Biochemist: The target is the IrrE N-terminal-like domain-containing protein from Listeria.

Target sequence: MGINYVGNYLEQKASQYLKTLGIHKPSDINIEQICALENLDYRLGNASSYIVVNEYRLITINKHKSSKQQNFEFLHELSHNHFEHHIYLTQCSNFEQEACHFSLYLAIPIHMFRFINFESDNLIQEVSDMFNIPEEIAYQRLQNIFDNYNYYNIFFTSKKNVCSNRFYTN

Starting minibinder sequence: SKDDKIAKTMAKGMRQFVAARKVPQALRLVKVTLTVVREQKEEAGGTDPIYSYRESLLMEIEAKLNNGASPADIIAVIDRVIASI

The predicted pose of the binder on its target:
């Protein structure tokens, strides 16, 4: 999977962003480490948010959510920081969509695919545990990966299908 | 407390935005700070009057911002919030 996987532009940007921070393995994707690297502060509160005051940047994480959900909500707010959505005074409907897409790519980034056993009978649960994200998020990201992988392999390389081991996509 | 330091940072930011006549940005910080203070009030069980006092001042700041009060009038209330922390 990883050797033949070609990420889209945003997937590649998410991977490059994390690599630039020195985030190379799933355990490196954690709130405290990233906040220290990005010079971000964070707090637990009743709703997740991102706010900037001059140079001070604050992420609030919903304290009533599970640890895995908190990790994913953190990545959503981190995406707002990455795209500097606070600079644009008018909220665009695209800002939340952009943050949603980017946060999925941050949650399971392409340079960490080497840690994933894509053949596992318990793939969703294993990825959810490995990356510390909810199973729903792991499912969404994995579905996105498989859809993109099958599309790419139609044009460049084949995966095994019903007639031979290398000529069809799933 | 960590939330006290955050509230104070937000209040200082409000002061700067008001002085610069950036009303939408100041209002956003007021709403964030109200959220923090209301959560502090909730965690204290409603028994510490300092959080009710700060909440009242922040609501006054919000009202003044919405009603177009002068920057000097708004800053005076912001300074009372800062002094209380």
């Amino acid at each position: 999977m990883g050797i033949n996987y070609v990420g889209n532009y945003l997937e590649q940007k998410a991977s490059q962003y994390l690599k630039t921070l020195g985030i190379h393995k799933p355990s490196d994707i954690n709130i405290e480490q990233i906040c220290a690297l990005e010079n971000l502060d964070y707090r637990l509160g009743n709703a997740s948010s991102y706010i900037v005051v001059n140079e001070y940047r604050l992420i609030t994480i919903n304290k009533h959510k599970s640890s895995k959900q908190q990790n994913f909500e953190f990545l959503h707010e981190l995406s707002h920081n990455h795209f500097e959505h606070h600079i644009y005074l008018t909220q665009c409907s695209n800002f939340e969509q952009e943050a949603c897409h980017f946060s999925l790519y941050l949650a399971i980034p392409i340079h960490m695919f080497r840690f994933i056993n894509f053949e596992s009978d318990n793939l969703i649960q294993e990825v959810s545990d490995m990356f510390n994200i909810p199973e729903e998020i792991a499912y969404q990201r994995l579905q996105n990966i498989f859809d993109n992988y099958n599309y790419y392999n139609i044009f460049f390389t084949s995966k095994k299908n019903v007639c031979s081991n290398r000529f069809y996509t799933n | 407390s960590k939330d006290d330091k955050i509230a104070k940072t937000m209040a200082k930011g409000m002061r700067q935005f008001v002085a610069a006549r950036k009303v939408p940005q100041a209002l956003r910080l007021v709403k964030v700070t109200l959220t923090v203070v209301r959560e502090q009030k909730e965690e204290a069980g409603g028994t510490d009057p300092i959080y009710s006092y700060r909440e009242s001042l922040l609501m006054e700041i919000e009202a003044k911002l919405n009603n177009g009060a002068s920057p000097a009038d708004i800053i005076a209330v912001i300074d009372r919030v800062i002094a209380s922390i």

Structural biologist: None of these binders has been made or assayed, so all structures and binding effects are predictions.

Biochemist: What does Lys2Glu do, at the start of the binder's first helix?

Structural biologist: Predicted binding is weaker. In the parent, Lys2 forms a salt bridge with the target's Asp41 and a hydrogen bond to the backbone of target Tyr42. The variant has no reliable pose, but glutamate would probably repel Asp41, and it cannot donate that hydrogen bond.

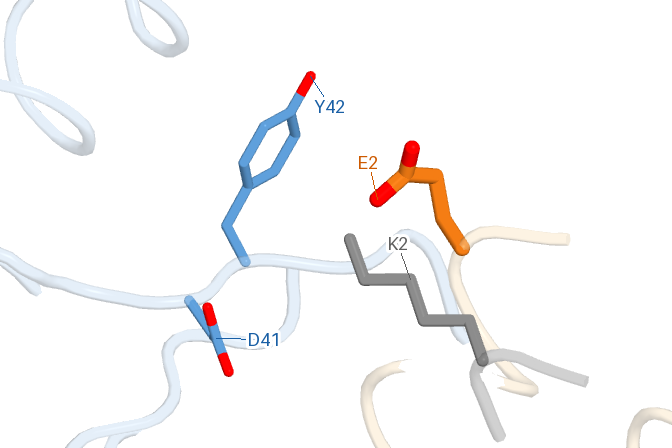
Lys2Glu beside target Asp41 and Tyr42, with the old side chain gray, the new one orange and target residues blue. Dashes in these pictures mark polar contacts in a single prediction; the text counts only contacts that most of the models share.

Biochemist: What about Asp3Pro in the first helix with Glu43Arg in the second?

Structural biologist: Predicted binding is essentially unchanged, so the parent stays. Binder Asp3 pairs with target Arg43, and binder Glu43 with target Lys63. Neither replacement keeps a steady contact, which suggests these salt bridges are dispensable. Elsewhere, binder Ile6 leaves target Arg43, while binder Thr9 gains contact with target Val53.

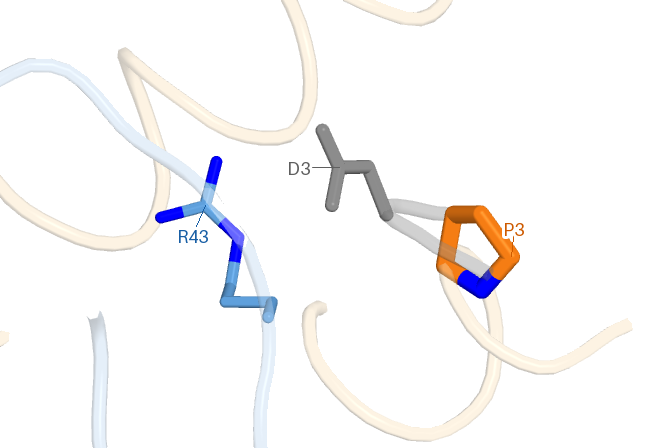
Asp3Pro beside target Arg43.

Biochemist: And Met10Phe with Val36Lys, again one in each helix?

Structural biologist: That pair is computed to be unfavorable. The parent's Met10 lies against target Ile51, Val53 and Tyr56, and its Val36 against target Arg43. The variant cannot be placed with confidence. A rigid ring may fit less well than flexible methionine, or lysine may repel the arginine.

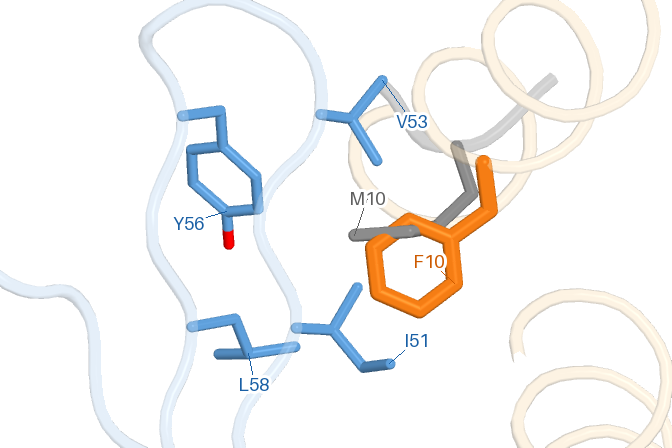
Met10Phe among target Ile51, Val53, Tyr56 and Leu58.

Biochemist: How does Glu39Met fare, in the second helix?

Structural biologist: It is predicted to diminish binding. Binder Glu39 forms a salt bridge with target Arg43, rests against target Gly45 and Asn46, and hydrogen-bonds to that asparagine's backbone and side chain. Methionine's placement is uncertain, but an uncharged, largely nonpolar side chain is unlikely to sustain this network.

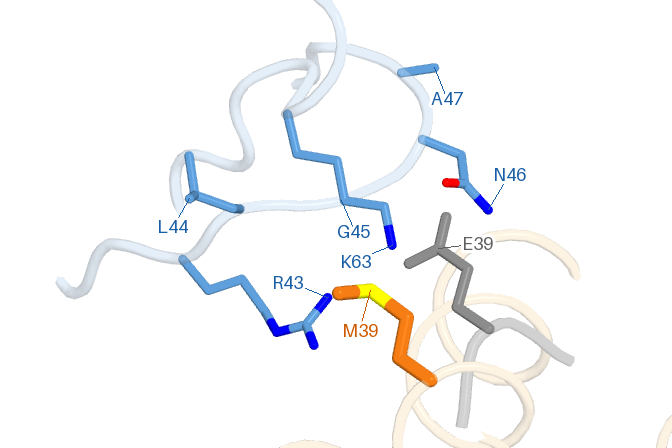
Glu39Met with target Arg43, Gly45, Asn46 and Lys63.

Biochemist: What happens with Leu29Asp, earlier in that helix?

Structural biologist: Predicted binding is much weaker. The parent's Leu29 sits against Val53 on a target strand, and no dependable pose emerges with aspartate. The likely cost is stripping water from a charge beside a hydrophobic surface that offers it no partner.

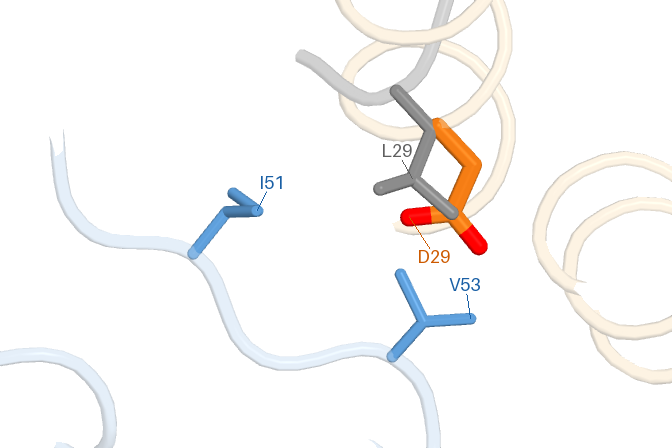
Leu29Asp beside target Ile51 and Val53.

Biochemist: Suppose Gln16Ile, in the first helix, comes with Glu39His?

Structural biologist: That is expected to hurt badly, and the binding geometry becomes uncertain. Isoleucine cannot reproduce the hydrogen bond from binder Gln16 to target Asn54, and histidine lacks the negative charge that binder Glu39 offers target Arg43. Either loss could contribute.

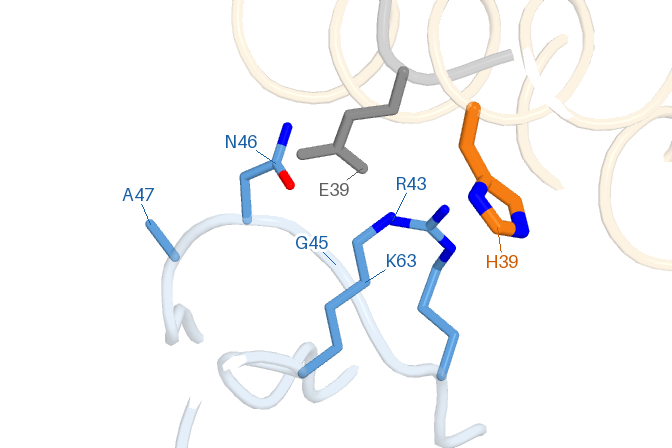
Glu39His with target Arg43, Gly45, Asn46 and Lys63.

Biochemist: What of Lys2Tyr together with Val32Lys?

Structural biologist: The combination is computed to be strongly unfavorable. Tyrosine removes the charge that pairs with target Asp41, while lysine puts a charge where Val32, in the binder's second helix, meets target Ile51. Both look like chemical mismatches, though there is no trustworthy pose to show their effects.

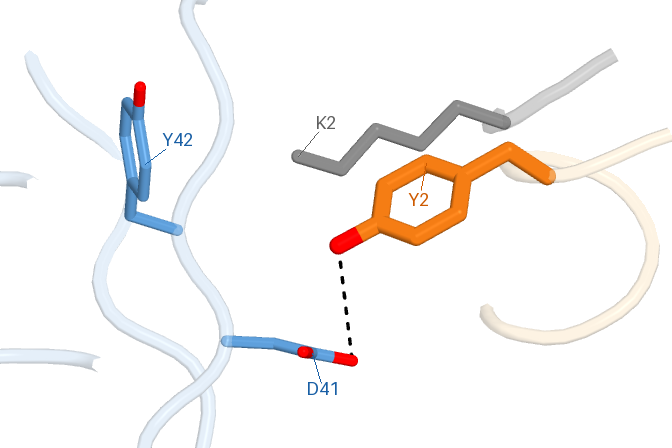
Lys2Tyr beside target Asp41 and Tyr42.

Biochemist: And Leu29Phe with Glu43Lys?

Structural biologist: Predicted binding is far weaker, with no clear arrangement for the complex. Phenylalanine may be too bulky where leucine meets target Val53, and the new lysine replaces the partner of target Lys63 with a like charge. Arginine at binder position 43 is tolerated alongside Asp3Pro, so I suspect the ring, but this variant doesn't isolate it.

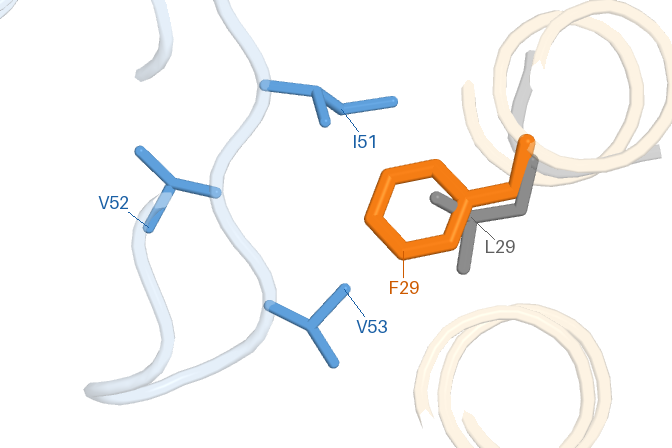
Leu29Phe beside target Ile51, Val52 and Val53.

Biochemist: What does Gln16Thr do alone?

Structural biologist: It is computed to be about neutral. The shorter threonine only grazes target Asn54, where glutamine makes a hydrogen bond. That bond apparently adds little, perhaps because water can satisfy the same groups.

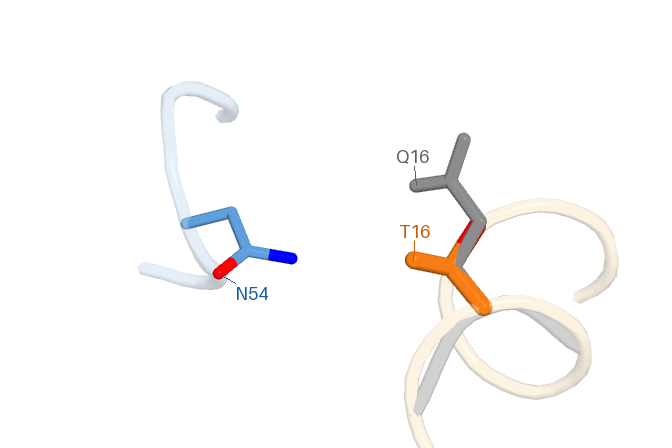
Gln16Thr beside target Asn54, with the parent laid onto the variant's pose.

Biochemist: How about Gln25Asn, early in the second helix?

Structural biologist: Predicted binding hardly moves. Binder Gln25 has no consistent target contact, and asparagine just brushes target Leu89. Exchanging one amide for another at the rim seems to matter little.

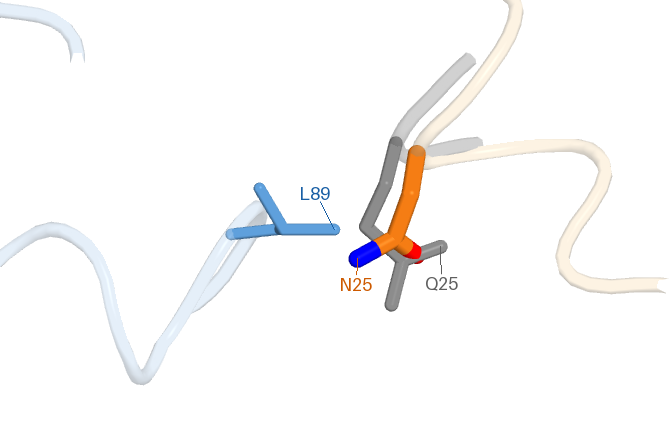
Gln25Asn beside target Leu89.

Biochemist: What comes of Asp3Trp with Arg28Met?

Structural biologist: No real change in binding is expected. Tryptophan lies against target Arg43, possibly making up for the lost salt bridge. In the binder's second helix, Arg28 skims target Tyr50 and Ile51, and methionine makes similarly faint contact with target Ile87. Binder Thr9 gains contact with target Val53, while binder Val36 loses target Arg43.

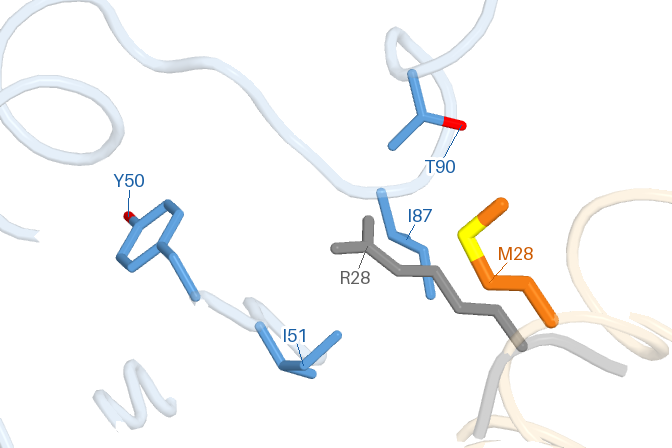
Arg28Met with target Tyr50, Ile51, Ile87 and Thr90.

Biochemist: And Ile6Tyr with Met10Gly, both in the first helix?

Structural biologist: They are predicted to diminish binding. Binder Ile6 nestles against target Arg43 and Leu58, a helical turn from where binder Met10 covers the hydrophobic strand residues. The new contacts are uncertain, but tyrosine may crowd its site, while glycine removes a side chain and tends to destabilize helices.

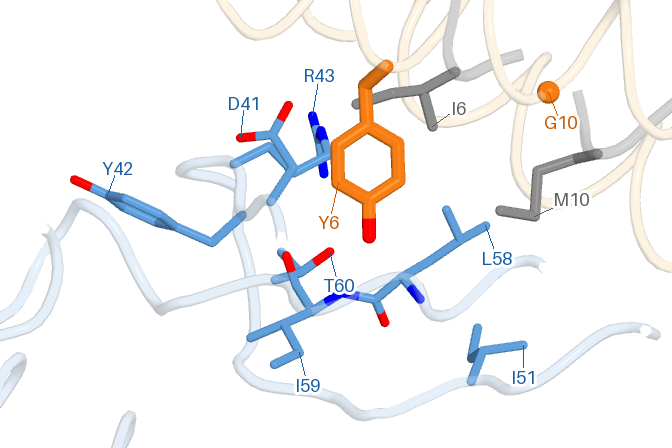
Ile6Tyr and Met10Gly with target Asp41, Arg43, Ile51 and Leu58.

Biochemist: What about Val36Tyr with Glu39Ile, in the second?

Structural biologist: These are expected to hurt greatly. Both original residues contact target Arg43, and the variant finds no convincing pose. Isoleucine cannot supply glutamate's salt bridge or its hydrogen bonds to target Asn46, and tyrosine may need more room than valine leaves.

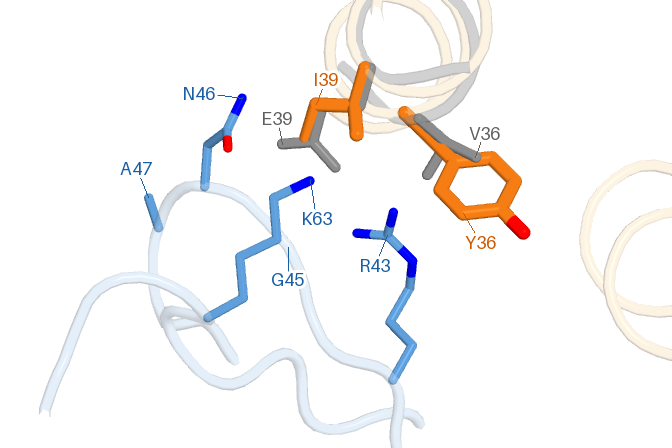
Val36Tyr and Glu39Ile near target Arg43, Gly45 and Asn46, with the variant laid onto the parent's pose.

Biochemist: How does Lys5Arg with Arg28Val compare?

Structural biologist: Predicted binding is stronger, and this variant becomes the parent. In the binder's first helix, Lys5 has no steady partner, whereas arginine forms a salt bridge with target Asp41. Binder Val28 settles against target Val53 and Tyr88, replacing arginine's glancing contacts. The charge pairing, the nonpolar packing or both could account for the gain.

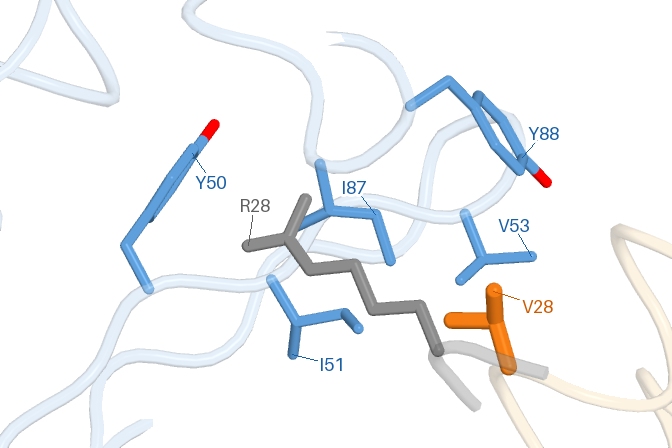
Arg28Val with target Tyr50, Ile51, Val53 and Tyr88.

Biochemist: On that parent, what do Pro24Leu and Leu29Tyr do in the second helix?

Structural biologist: They are computed to be unfavorable, so neither is kept. Binder position 24 makes no lasting contact with either side chain. Tyrosine retains leucine's contact with target Val53 and adds a hydrogen bond to its backbone, so the contacts don't explain the decline.

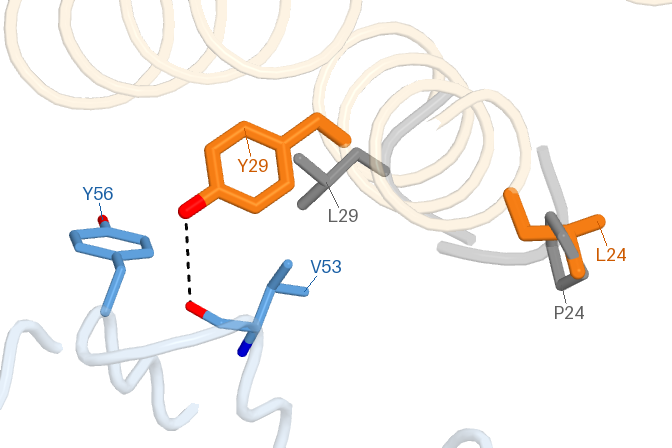
Pro24Leu and Leu29Tyr with target Val53 and Tyr56.

Biochemist: And Phe17Glu, in the first helix?

Structural biologist: It is predicted to boost binding greatly and is carried forward. Phenylalanine lies against target Val53 and Asn54, while glutamate keeps only the Val53 contact. Elsewhere, binder Ile6 now meets target Asp41, and binder Gln25 meets target Val53. Removing the ring may let the helices seat better, though the contacts don't fully explain so large a gain.

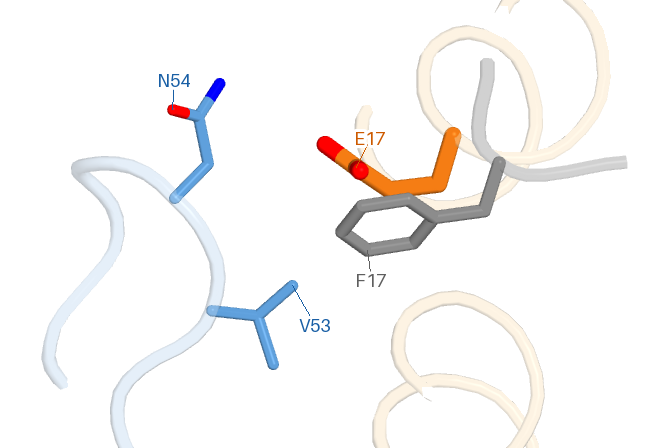
Phe17Glu beside target Val53 and Asn54.

Biochemist: What happens on adding Leu29Ala and Val32Ala?

Structural biologist: Together they are expected to help, and both join the parent. The alanines preserve the old contacts, position 29 with target Val53 and position 32 with target Ile51. Binder Met10 regains target Val53, and binder Gln16 rests against and hydrogen-bonds to target Asn54. The binder's Lys2, Ile6 and Gln25 lose packing against target Tyr42, Asp41 and Val53, respectively. Smaller side chains plausibly let the helix fit the strand more comfortably.

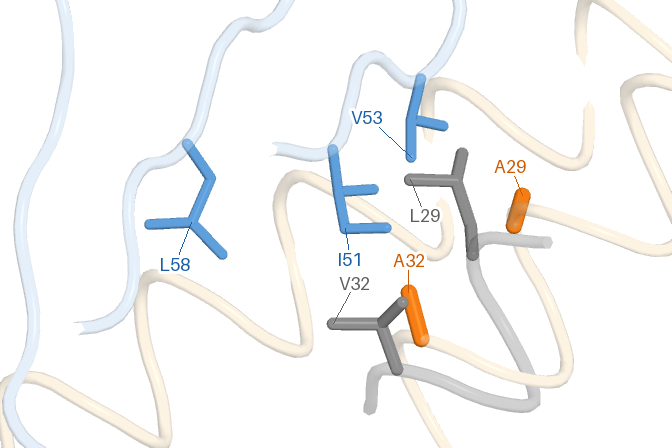
Leu29Ala and Val32Ala with target Ile51, Val53 and Leu58.

Biochemist: What does Gln16Asn do in that setting?

Structural biologist: Predicted binding is about the same, so glutamine stays. Asparagine is one carbon shorter and scarcely reaches target Asn54, giving up the hydrogen bond. As with threonine, that contact appears optional.

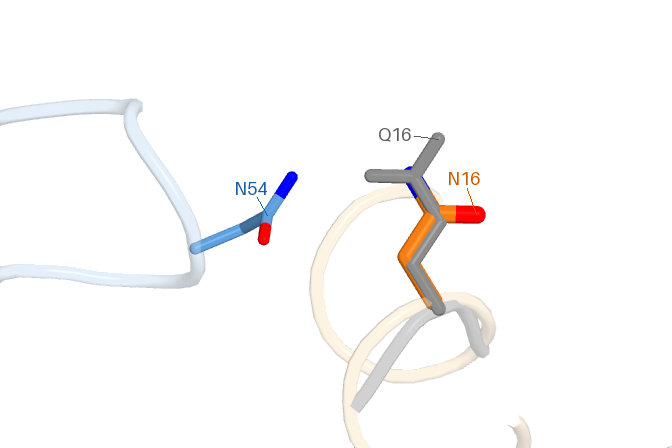
Gln16Asn beside target Asn54.

Biochemist: Which design comes out best overall?

Structural biologist: The one carrying Lys5Arg, Phe17Glu, Arg28Val, Leu29Ala and Val32Ala. Its predicted binding is far stronger than the starting design's, and its interface is modelled with confidence.

Final sequence: SKDDRIAKTMAKGMRQEVAARKVPQALVAVKATLTVVREQKEEAGGTDPIYSYRESLLMEIEAKLNNGASPADIIAVIDRVIASI

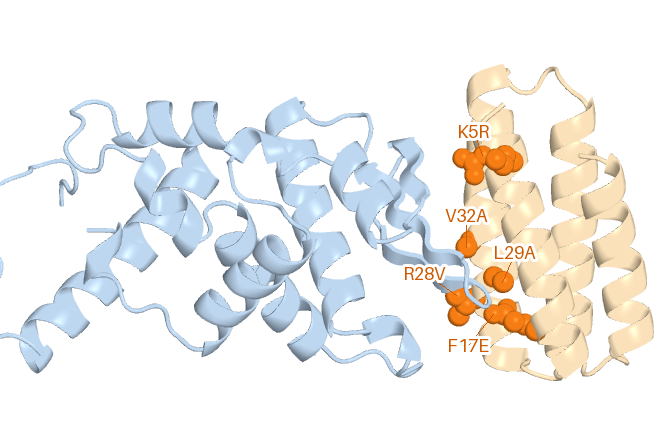
The final complex, with the target pale blue, the binder pale orange and side chains that differ from the start as orange spheres.

Biochemist: So what does this target want from a binder?

Structural biologist: The predictions favor well-fitted nonpolar side chains over the target's Ile51, Val53, Tyr56 and Leu58, with the binder's Ile6 and Met10 on one helix and its small Ala29 and Ala32 on the other. At binder position 17 they strongly prefer glutamate to phenylalanine, and in the final model that glutamate touches target Val53 and hydrogen-bonds to the backbone of target Asn54.

Beside that patch, they favor complementary polar groups. Binder Glu39 engages target Arg43 and Asn46, with binder Val36 against the same arginine, and binder Lys2 bonds to the backbone of target Tyr42. Binder Arg5, favored together with Val28, supplies the salt bridge to target Asp41. Binder positions 3, 16, 25 and 43 appear more forgiving.

On the binder, the predictions argue against replacing Glu39, reversing the charge at position 2 or putting aspartate at 29. Variants with aromatic rings at 6, 10, 29 or 36, lysine at 32 or 36, or glycine at 10 are also disfavored, though that evidence comes only from paired mutations.